Interviewer: The target is a response regulatory domain-containing protein from Alphaproteobacteria, and the site spans strands and neighbouring helices and loops.

The target sequence: MSLPVPACPPDTELPDAIVRKTVLVIDDDITHRAVICRVADRAGFAAIGAETVEDAELLLGSHQFDCVTLDISLGARSGYDVLKALAKLGFDKPVLIVSGLDVAACRDAAEAARRLALDAVDPLQKPIDPAALRVRLDAARRRPGHIAV

The starting binder, a nanobody numbered sequentially rather than by an antibody scheme: QVQLQESGGGLVQAGGSLRLSCAASGRSISDYNMGWFRKAPGKEREFVAAIFWEIGFTYYADSVKGRFAFSRDNAKNTVYLQMNSLKPEDTAVYYCVAFGAFTFSLNAASPGSYWGQGTQVTVSS

Backbone model:
């Protein structure tokens, strides 16, 4: 398909990553978000990071992600707001909670996600061990997601 | 640091077309997710379109979907916004934005985002 822009080849610039599963990484810390995105990329995901709940909500409404990683401690807004948004959208793919909160709080957040009918996998505590994150992401990649009723 | 310069704005009749260009220097556009935002007088900046290299798709705001097309030319280190079927409500200053790697922001206020100076688009009825 030819566009009226003579110097721009319209379709040949898309990367091979188009065929990879996708992950949305929700974390307000630029360093943590970048680490998670890089591990996800190495695990075979095409990754995009969102800093705010509002950014995450836009992306979730516009693209069907195969996995979400969520920092439950998002700056001025709670990651629980994201869990509610995911539930409202009927999101049926794996959700990985990653947080600097203690182990019990991480488990509580994952349990809250499950009560919202989300597919919450075993959570991770920060500072993130890349190997442990890779294991979680590999498992998430293999899951087909929940079947809508 | 990447520097961005928009061009191609102007005055156009409703129903007409314009192509905006955003030429980058200092860094390759392939290192960034790229976007277009617009600002009309008295309104907050509005997301228009973005291309996400890492997840392999182009995303458009509902108000422009089907009318605008985002593209790039890596050889010229330039992205484009083809704007068709223009309406008076498309009147705004249009800004090109380079996001940090893996990142998207509705306001592009996050660290690591770079903005162009803007180009005016005016659509007359």
């Amino acid at each position: 398909m030819s566009l009226p822009v003579p110097a721009c080849p319209p379709d040949t610039e898309l990367p091979d990553a188009i065929v990879r599963k996708t992950v949305l990484v929700i974390d307000d810390d630029i360093t943590h978000r970048a680490v998670i995105c890089r591990v996800a990329d190495r695990a075979g995901f095409a990754a995009i990071g969102a800093e705010t709940v509002e950014d995450a909500e836009l992306l979730l409404g516009s693209h069907q992600f195969d996995c979400v990683t969520l920092d439950i401690s998002l700056g001025a807004r709670s990651g629980y707001d994201v869990l509610k948004a995911l539930a409202k959208l009927g999101f049926d793919k794996p959700v990985l909670i990653v947080s600097g909160l203690d182990v019990a709080a991480c488990r509580d957040a994952a349990e809250a996600a499950r009560r919202l009918a989300l597919d919450a996998v075993d959570p991770l505590q920060k500072p993130i061990d890349p190997a442990a994150l890779r294991v979680r992401l590999d498992a998430a990649r293999r899951r087909p997601g929940h079947i809508a009723v | 640091q990447v520097q961005l310069q928009e061009s191609g704005g102007g005055l156009v009749q409703a129903g007409g077309s314009l192509r905006l260009s955003c030429a980058a220097s200092g860094r390759s556009i392939s290192d960034y997710n790229m976007g277009w935002f617009r600002k009309a007088p008295g309104k907050e900046r509005e997301f228009v379109a973005a291309i996400f290299w890492e997840i392999g798709f182009t995303y458009y705001a509902d108000s422009v979907k089907g009318r605008f097309a985002f593209s790039r030319d890596n050889a010229k280190n330039t992205v484009y916004l083809q704007m068709n079927s223009l309406k008076p409500e498309d009147t705004a200053v249009y800004y090109c934005v380079a996001f940090g790697a893996f990142t998207f922001s509705l306001n592009a206020a996050s660290p690591g985002s770079y903005w162009g100076q803007g180009t005016q688009v005016t659509v007359s009825s």

Designer: However plausible they seem, the structures and binding effects here are computed, not measured.

Interviewer: Binder F102 rests against target C37, R38 and A47 and shares a backbone hydrogen bond with G49, while S105 grazes target D55. What would you anticipate from F102L with S105E?

Designer: A predicted decline. No reliable pose emerges, so contacts cannot explain it.

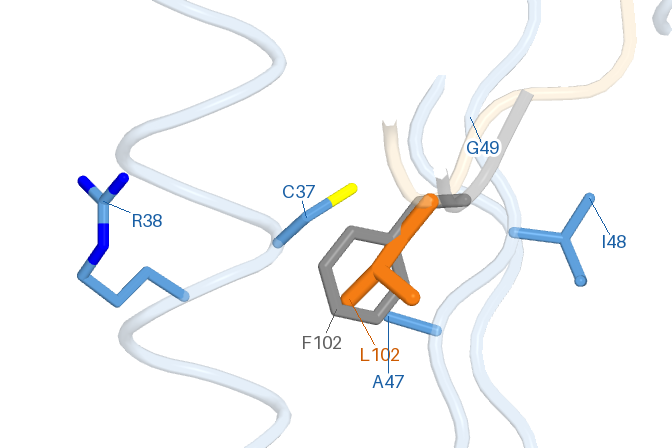
F102L near target C37, R38 and A47, with the old side chain gray, the new one orange and target residues blue. The close-ups each come from a single predicted structure, whose polar contacts are dashed; only those that persist from model to model count as bonds in the text.

Interviewer: Binder I55 nestles among target T22, A46, I48 and F65. Suppose I55F is introduced, with S105Y beside target D55. What happens to binding?

Designer: It is expected to weaken greatly. The pose is uncertain, though the larger rings may crowd the interface.

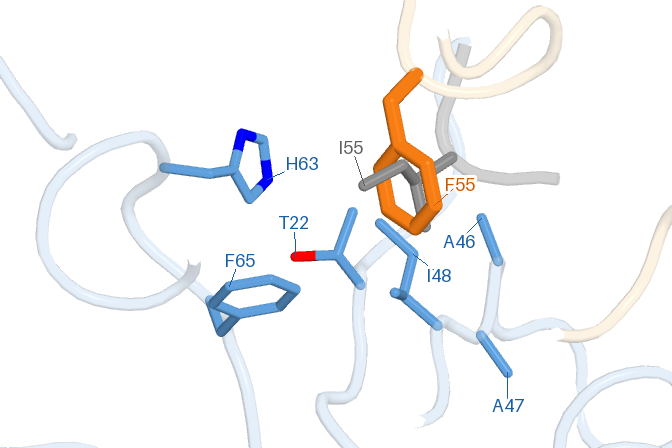
I55F near target T22, A46, I48 and F65.

Interviewer: I55V shortens that same isoleucine, and G56Y replaces a glycine skimming target L14, P15 and I18. Where does this variant stand?

Designer: Behind the baseline, our best design so far, in predicted binding. Without a dependable pose, the cause stays open.

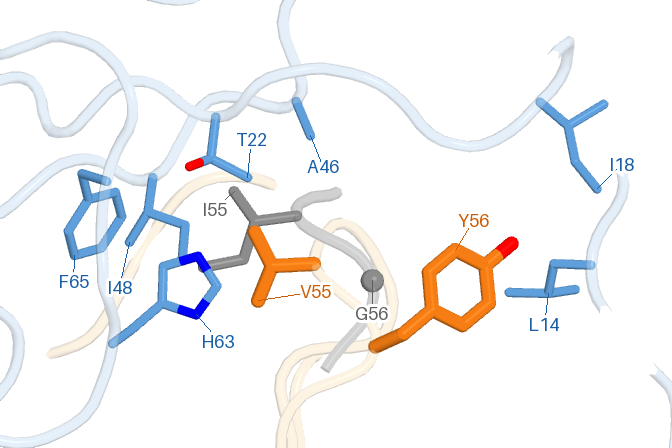
I55V and G56Y near target L14, I18, T22 and I48.

Interviewer: Binder F57 leans on target H63. L106 touches target L58, and its backbone bonds to D55. How does F57L with L106T alter the interaction?

Designer: The modelled interaction is enhanced, and both substitutions enter the baseline. The pose shifts, and L57 only brushes target S62 and H63. T106 keeps the backbone bond and adds a side-chain hydrogen bond to target D55. Pairing a hydroxyl with that carboxylate plausibly helps, though neither substitution is tested alone.

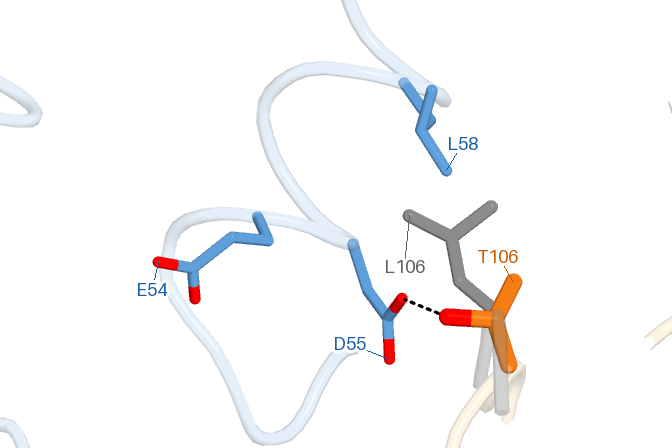
L106T near target E54, D55 and L58.

Interviewer: Binder E54 forms a salt bridge with target R20 but lies near the like-charged D41, which F102 now also touches. Your verdict on E54Y with F102D: help, hindrance or neither?

Designer: A large predicted hindrance, with no trustworthy pose. Losing the salt bridge could hurt, as could replacing a packed ring with a negative charge beside target D41.

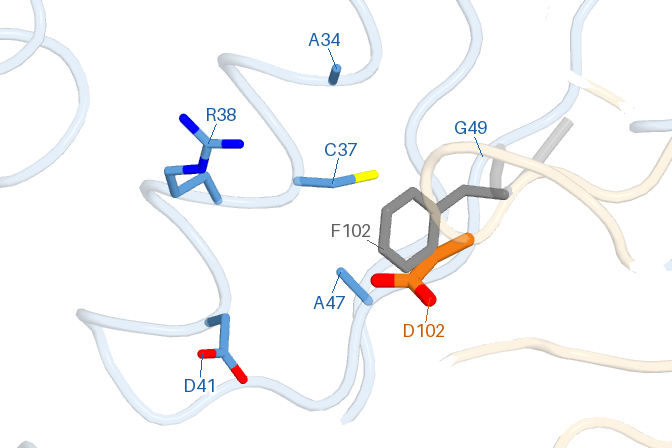
F102D near target C37, R38 and D41.

Interviewer: Binder F52 contacts target I48 and L59, and F102 still lies against target C37, R38, D41 and A47. Rate F52I with F102Y: helps, hurts or neutral?

Designer: It helps, by prediction, and both carry forward. In a shifted pose, I52 retains target I48, while Y102 preserves the ring's contacts and hydrogen-bonds to target D41. Binder E54 also leaves that acid's vicinity. The new bond or the reduced repulsion could contribute.

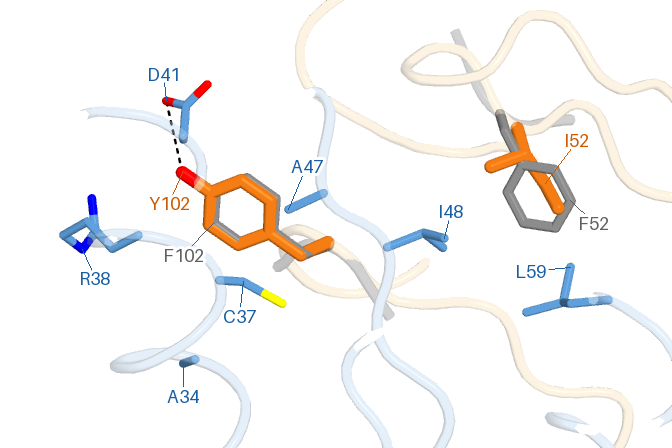
F102Y and F52I near target R38, D41, I48 and L59.

Interviewer: Binder T103 grazes target R33, I48 and G49. F104 sits against target I48, D55 and L59, bonding to G49's backbone, and T106 holds target D55. What would you expect from a round of T103S, F104V and T106I?

Designer: A decline in computed binding. The pose moves and S103 bonds to target R33, but V104 loses its packing with target I48 and D55. I106 reaches target E54 and L58 while giving up the side-chain bond to D55. The missing ring and hydroxyl may outweigh the gains.

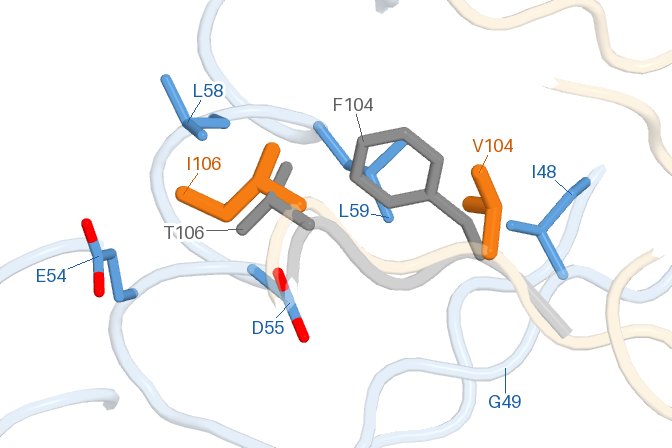
F104V and T106I near target I48, D55, L58 and L59.

Interviewer: Binder E54 now just skims target A46 and A47, F99 has no stable contact, and T103 remains near target R33. Suppose E54N, F99R and T103E go in. What happens?

Designer: Binding is predicted to improve, and all three are kept. N54 settles against target A46 and bonds to A47's backbone, E103 forms a salt bridge with target R33, and R99 finds no steady partner. These polar pairings probably help, even as Y102 loses its bond to target D41.

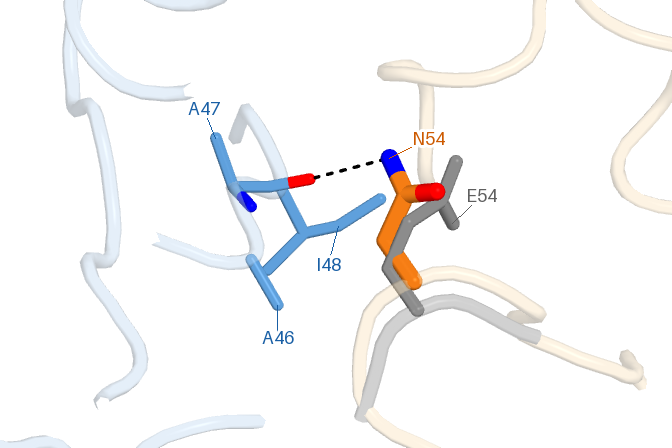
E54N near target A46, A47 and I48.

Interviewer: Binder I55 touches target T22, A46, I48, H63 and F65, F104 covers target I48, D55 and L59, and S110 bonds to target E51. Where do I55V, F104V and S110T leave us?

Designer: Far behind the baseline, as modelled. The pose shifts and T110 keeps the bond, but V55 retains only target T22 and I48, and V104 loses target D55. The two valines probably fill the surface too poorly.

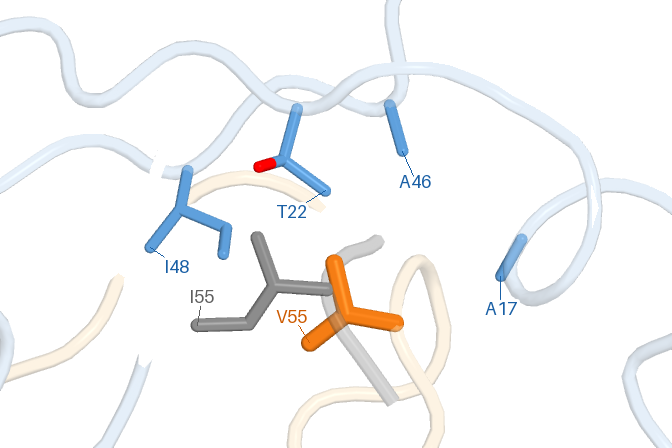
I55V near target T22, A46 and I48, with the old binder laid onto the new pose.

Interviewer: Binder N33 brushes target I48, and Y59 lies along target L58 and S62. How does N33F with Y59S alter the interaction?

Designer: The predicted interaction is sharply diminished. F33 makes no lasting contact, and S59 hardly reaches target L58. Removing the tyrosine's broad contact with that helix is a likely cost, though F33 may share the blame.

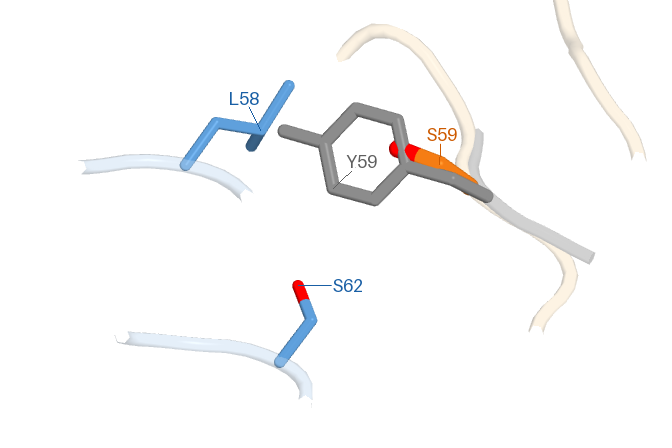
Y59S near target L58 and S62.

Interviewer: E103L replaces the salt-bridge partner of target R33, and F104Y adds a hydroxyl to the ring on target I48, D55 and L59. Help, hindrance or neither?

Designer: A major hindrance in the prediction. The binder shifts, L103 touches target R33 without pairing charges, and Y104 loses target I48. The lost bridge may matter, and a hydroxyl may fit this largely nonpolar patch badly.

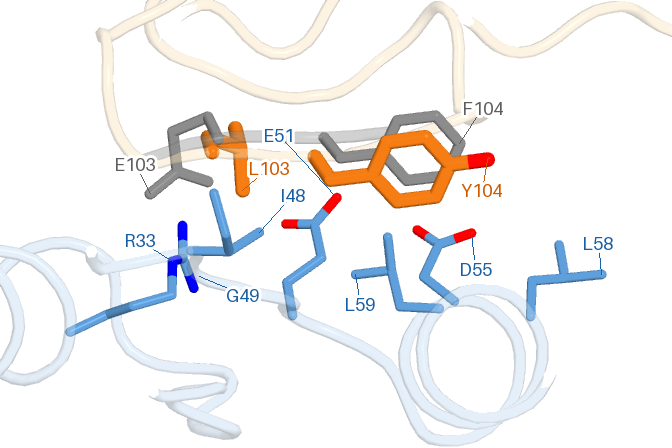
F104Y and E103L near target R33, I48, D55 and L59, with the old binder laid onto the new pose.

Interviewer: Binder G56 and T58 lack steady contacts, and A101 grazes target I48. Rate G56D, T58I and A101I together.

Designer: They help predicted binding and join the baseline. D56 skims target L14, I101 skims target A47 and I48, and I58 stays unengaged. Elsewhere N54 gains packing while I55 and Y59 lose some, so the contacts offer no clear explanation.

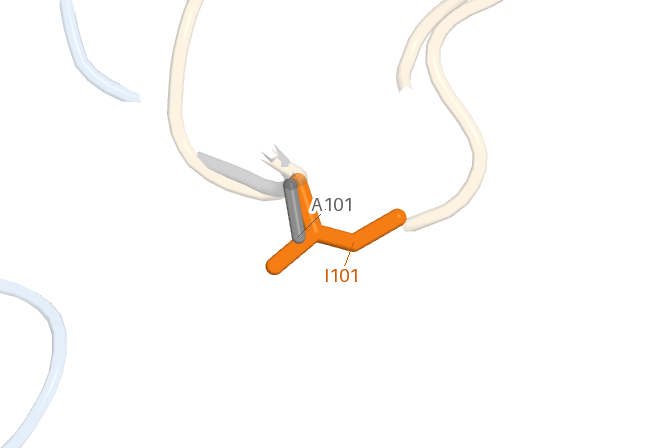
A101I, with the old binder laid onto the new pose and no target residue close enough to draw.

Interviewer: Binder I52 rests on target I48, A109 has no regular partner, and G112 brushes target I30. What would you anticipate from I52L, A109N and G112Y?

Designer: Essentially no predicted change, so the baseline stays. Y112 presses against target I30 and N109 remains free, but L52 only grazes target I48 and L59, and N54 and F104 lose some packing. Gains and losses may cancel.

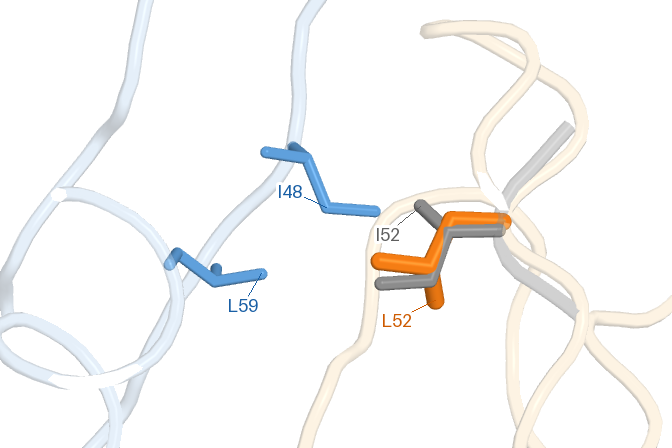
I52L near target I48 and L59.

Interviewer: Binder I55 contacts target T22, I48, H63 and F65, I101 skims target A47 and I48, and T106 bonds to target D55. Suppose this round brings I55V, I101H and T106I?

Designer: Binding is expected to weaken. In a shifted pose, V55 loses target I48, which H101 only brushes. I106 again trades the side-chain bond to target D55 for contact with target E54 and L58, possibly a poor exchange.

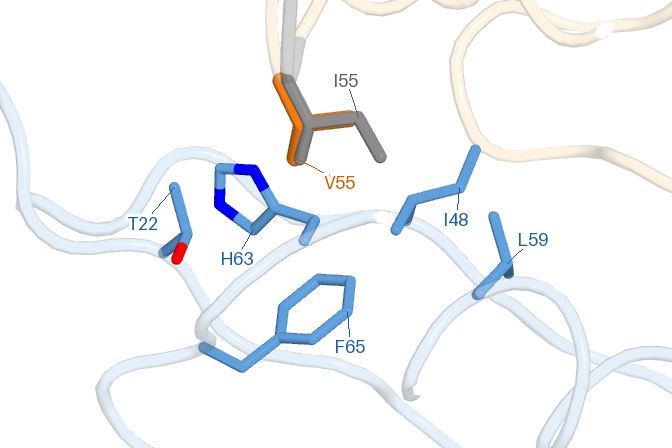
I55V near target T22, I48, H63 and F65.

Interviewer: Binder N33 lightly touches target I48, while F104 sits on target I48, D55 and L59. Where does N33W with F104L stand?

Designer: Far behind the baseline in predicted binding. No pose is reliable, so blaming tryptophan's bulk or the lost phenyl ring is conjecture.

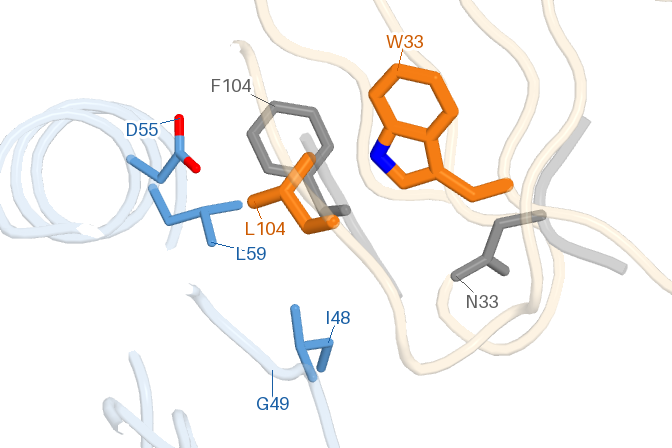
F104L and N33W near target I48, D55 and L59.

Interviewer: Binder Y102 lies against target C37, R38 and A47 and bonds to G49's backbone, while P111 grazes target I30 and E51. How does Y102L with P111D alter the interaction?

Designer: The computed interaction is diminished. The pose shifts, L102 keeps the other contacts but loses target R38, and D111 merely brushes target I30. Binder S105 also loses a bond to target D55. Leucine may cover this helix less well than a ring.

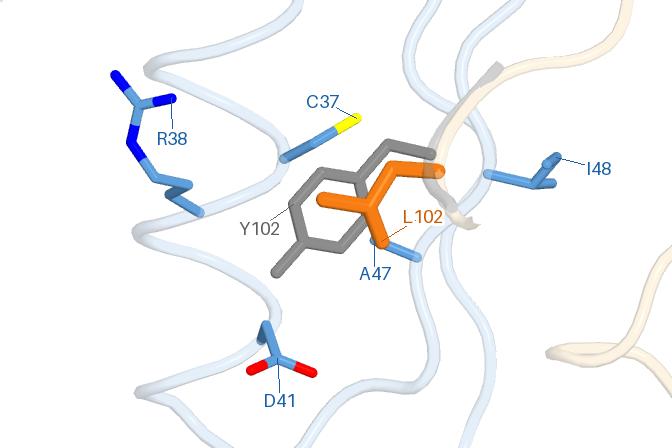
Y102L near target C37, R38 and A47.

Interviewer: Which design is best overall?

Designer: The one from round twelve, carrying F52I, E54N, G56D, F57L, T58I, F99R, A101I, F102Y, T103E and L106T. It is predicted to bind far better than the start, with a confidently modelled interface.

Its sequence: QVQLQESGGGLVQAGGSLRLSCAASGRSISDYNMGWFRKAPGKEREFVAAIIWNIDLIYYADSVKGRFAFSRDNAKNTVYLQMNSLKPEDTAVYYCVARGIYEFSTNAASPGSYWGQGTQVTVSS

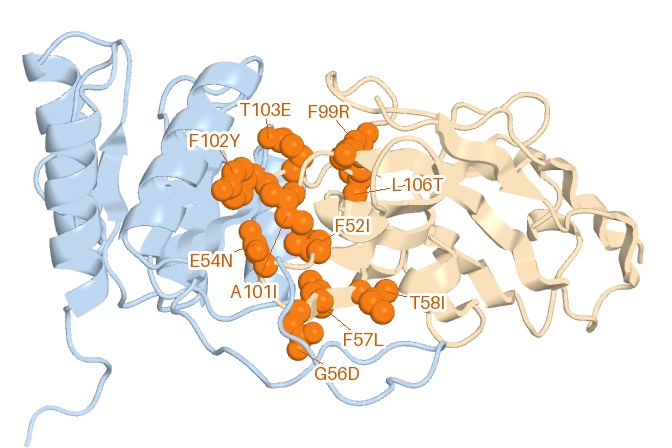
The whole final complex, with the target pale blue, the binder pale orange and side chains that differ from the start as orange spheres.

Interviewer: What does this target want from a binder?

Designer: The predictions favor close nonpolar packing bordered by matched polar groups. In CDR3, that means an aromatic ring at 102 against target C37, R38 and A47, and phenylalanine at 104 over target I48 and L59. Around them, they favor an acid at 103 for target R33, and small hydroxyl side chains at 105 and 106 for target D55 and at 110 for target E51.

In CDR2, they favor isoleucines at 52 and 55 around target I48, asparagine at 54 for the backbone of target A47, and tyrosine at 59 on target L58.

Because substitutions come in groups, each preference is an inference. Still, the predictions go against variants that resize I55, replace F104, remove the ring at 59 or 102, or put a bulky aromatic at binder position 33.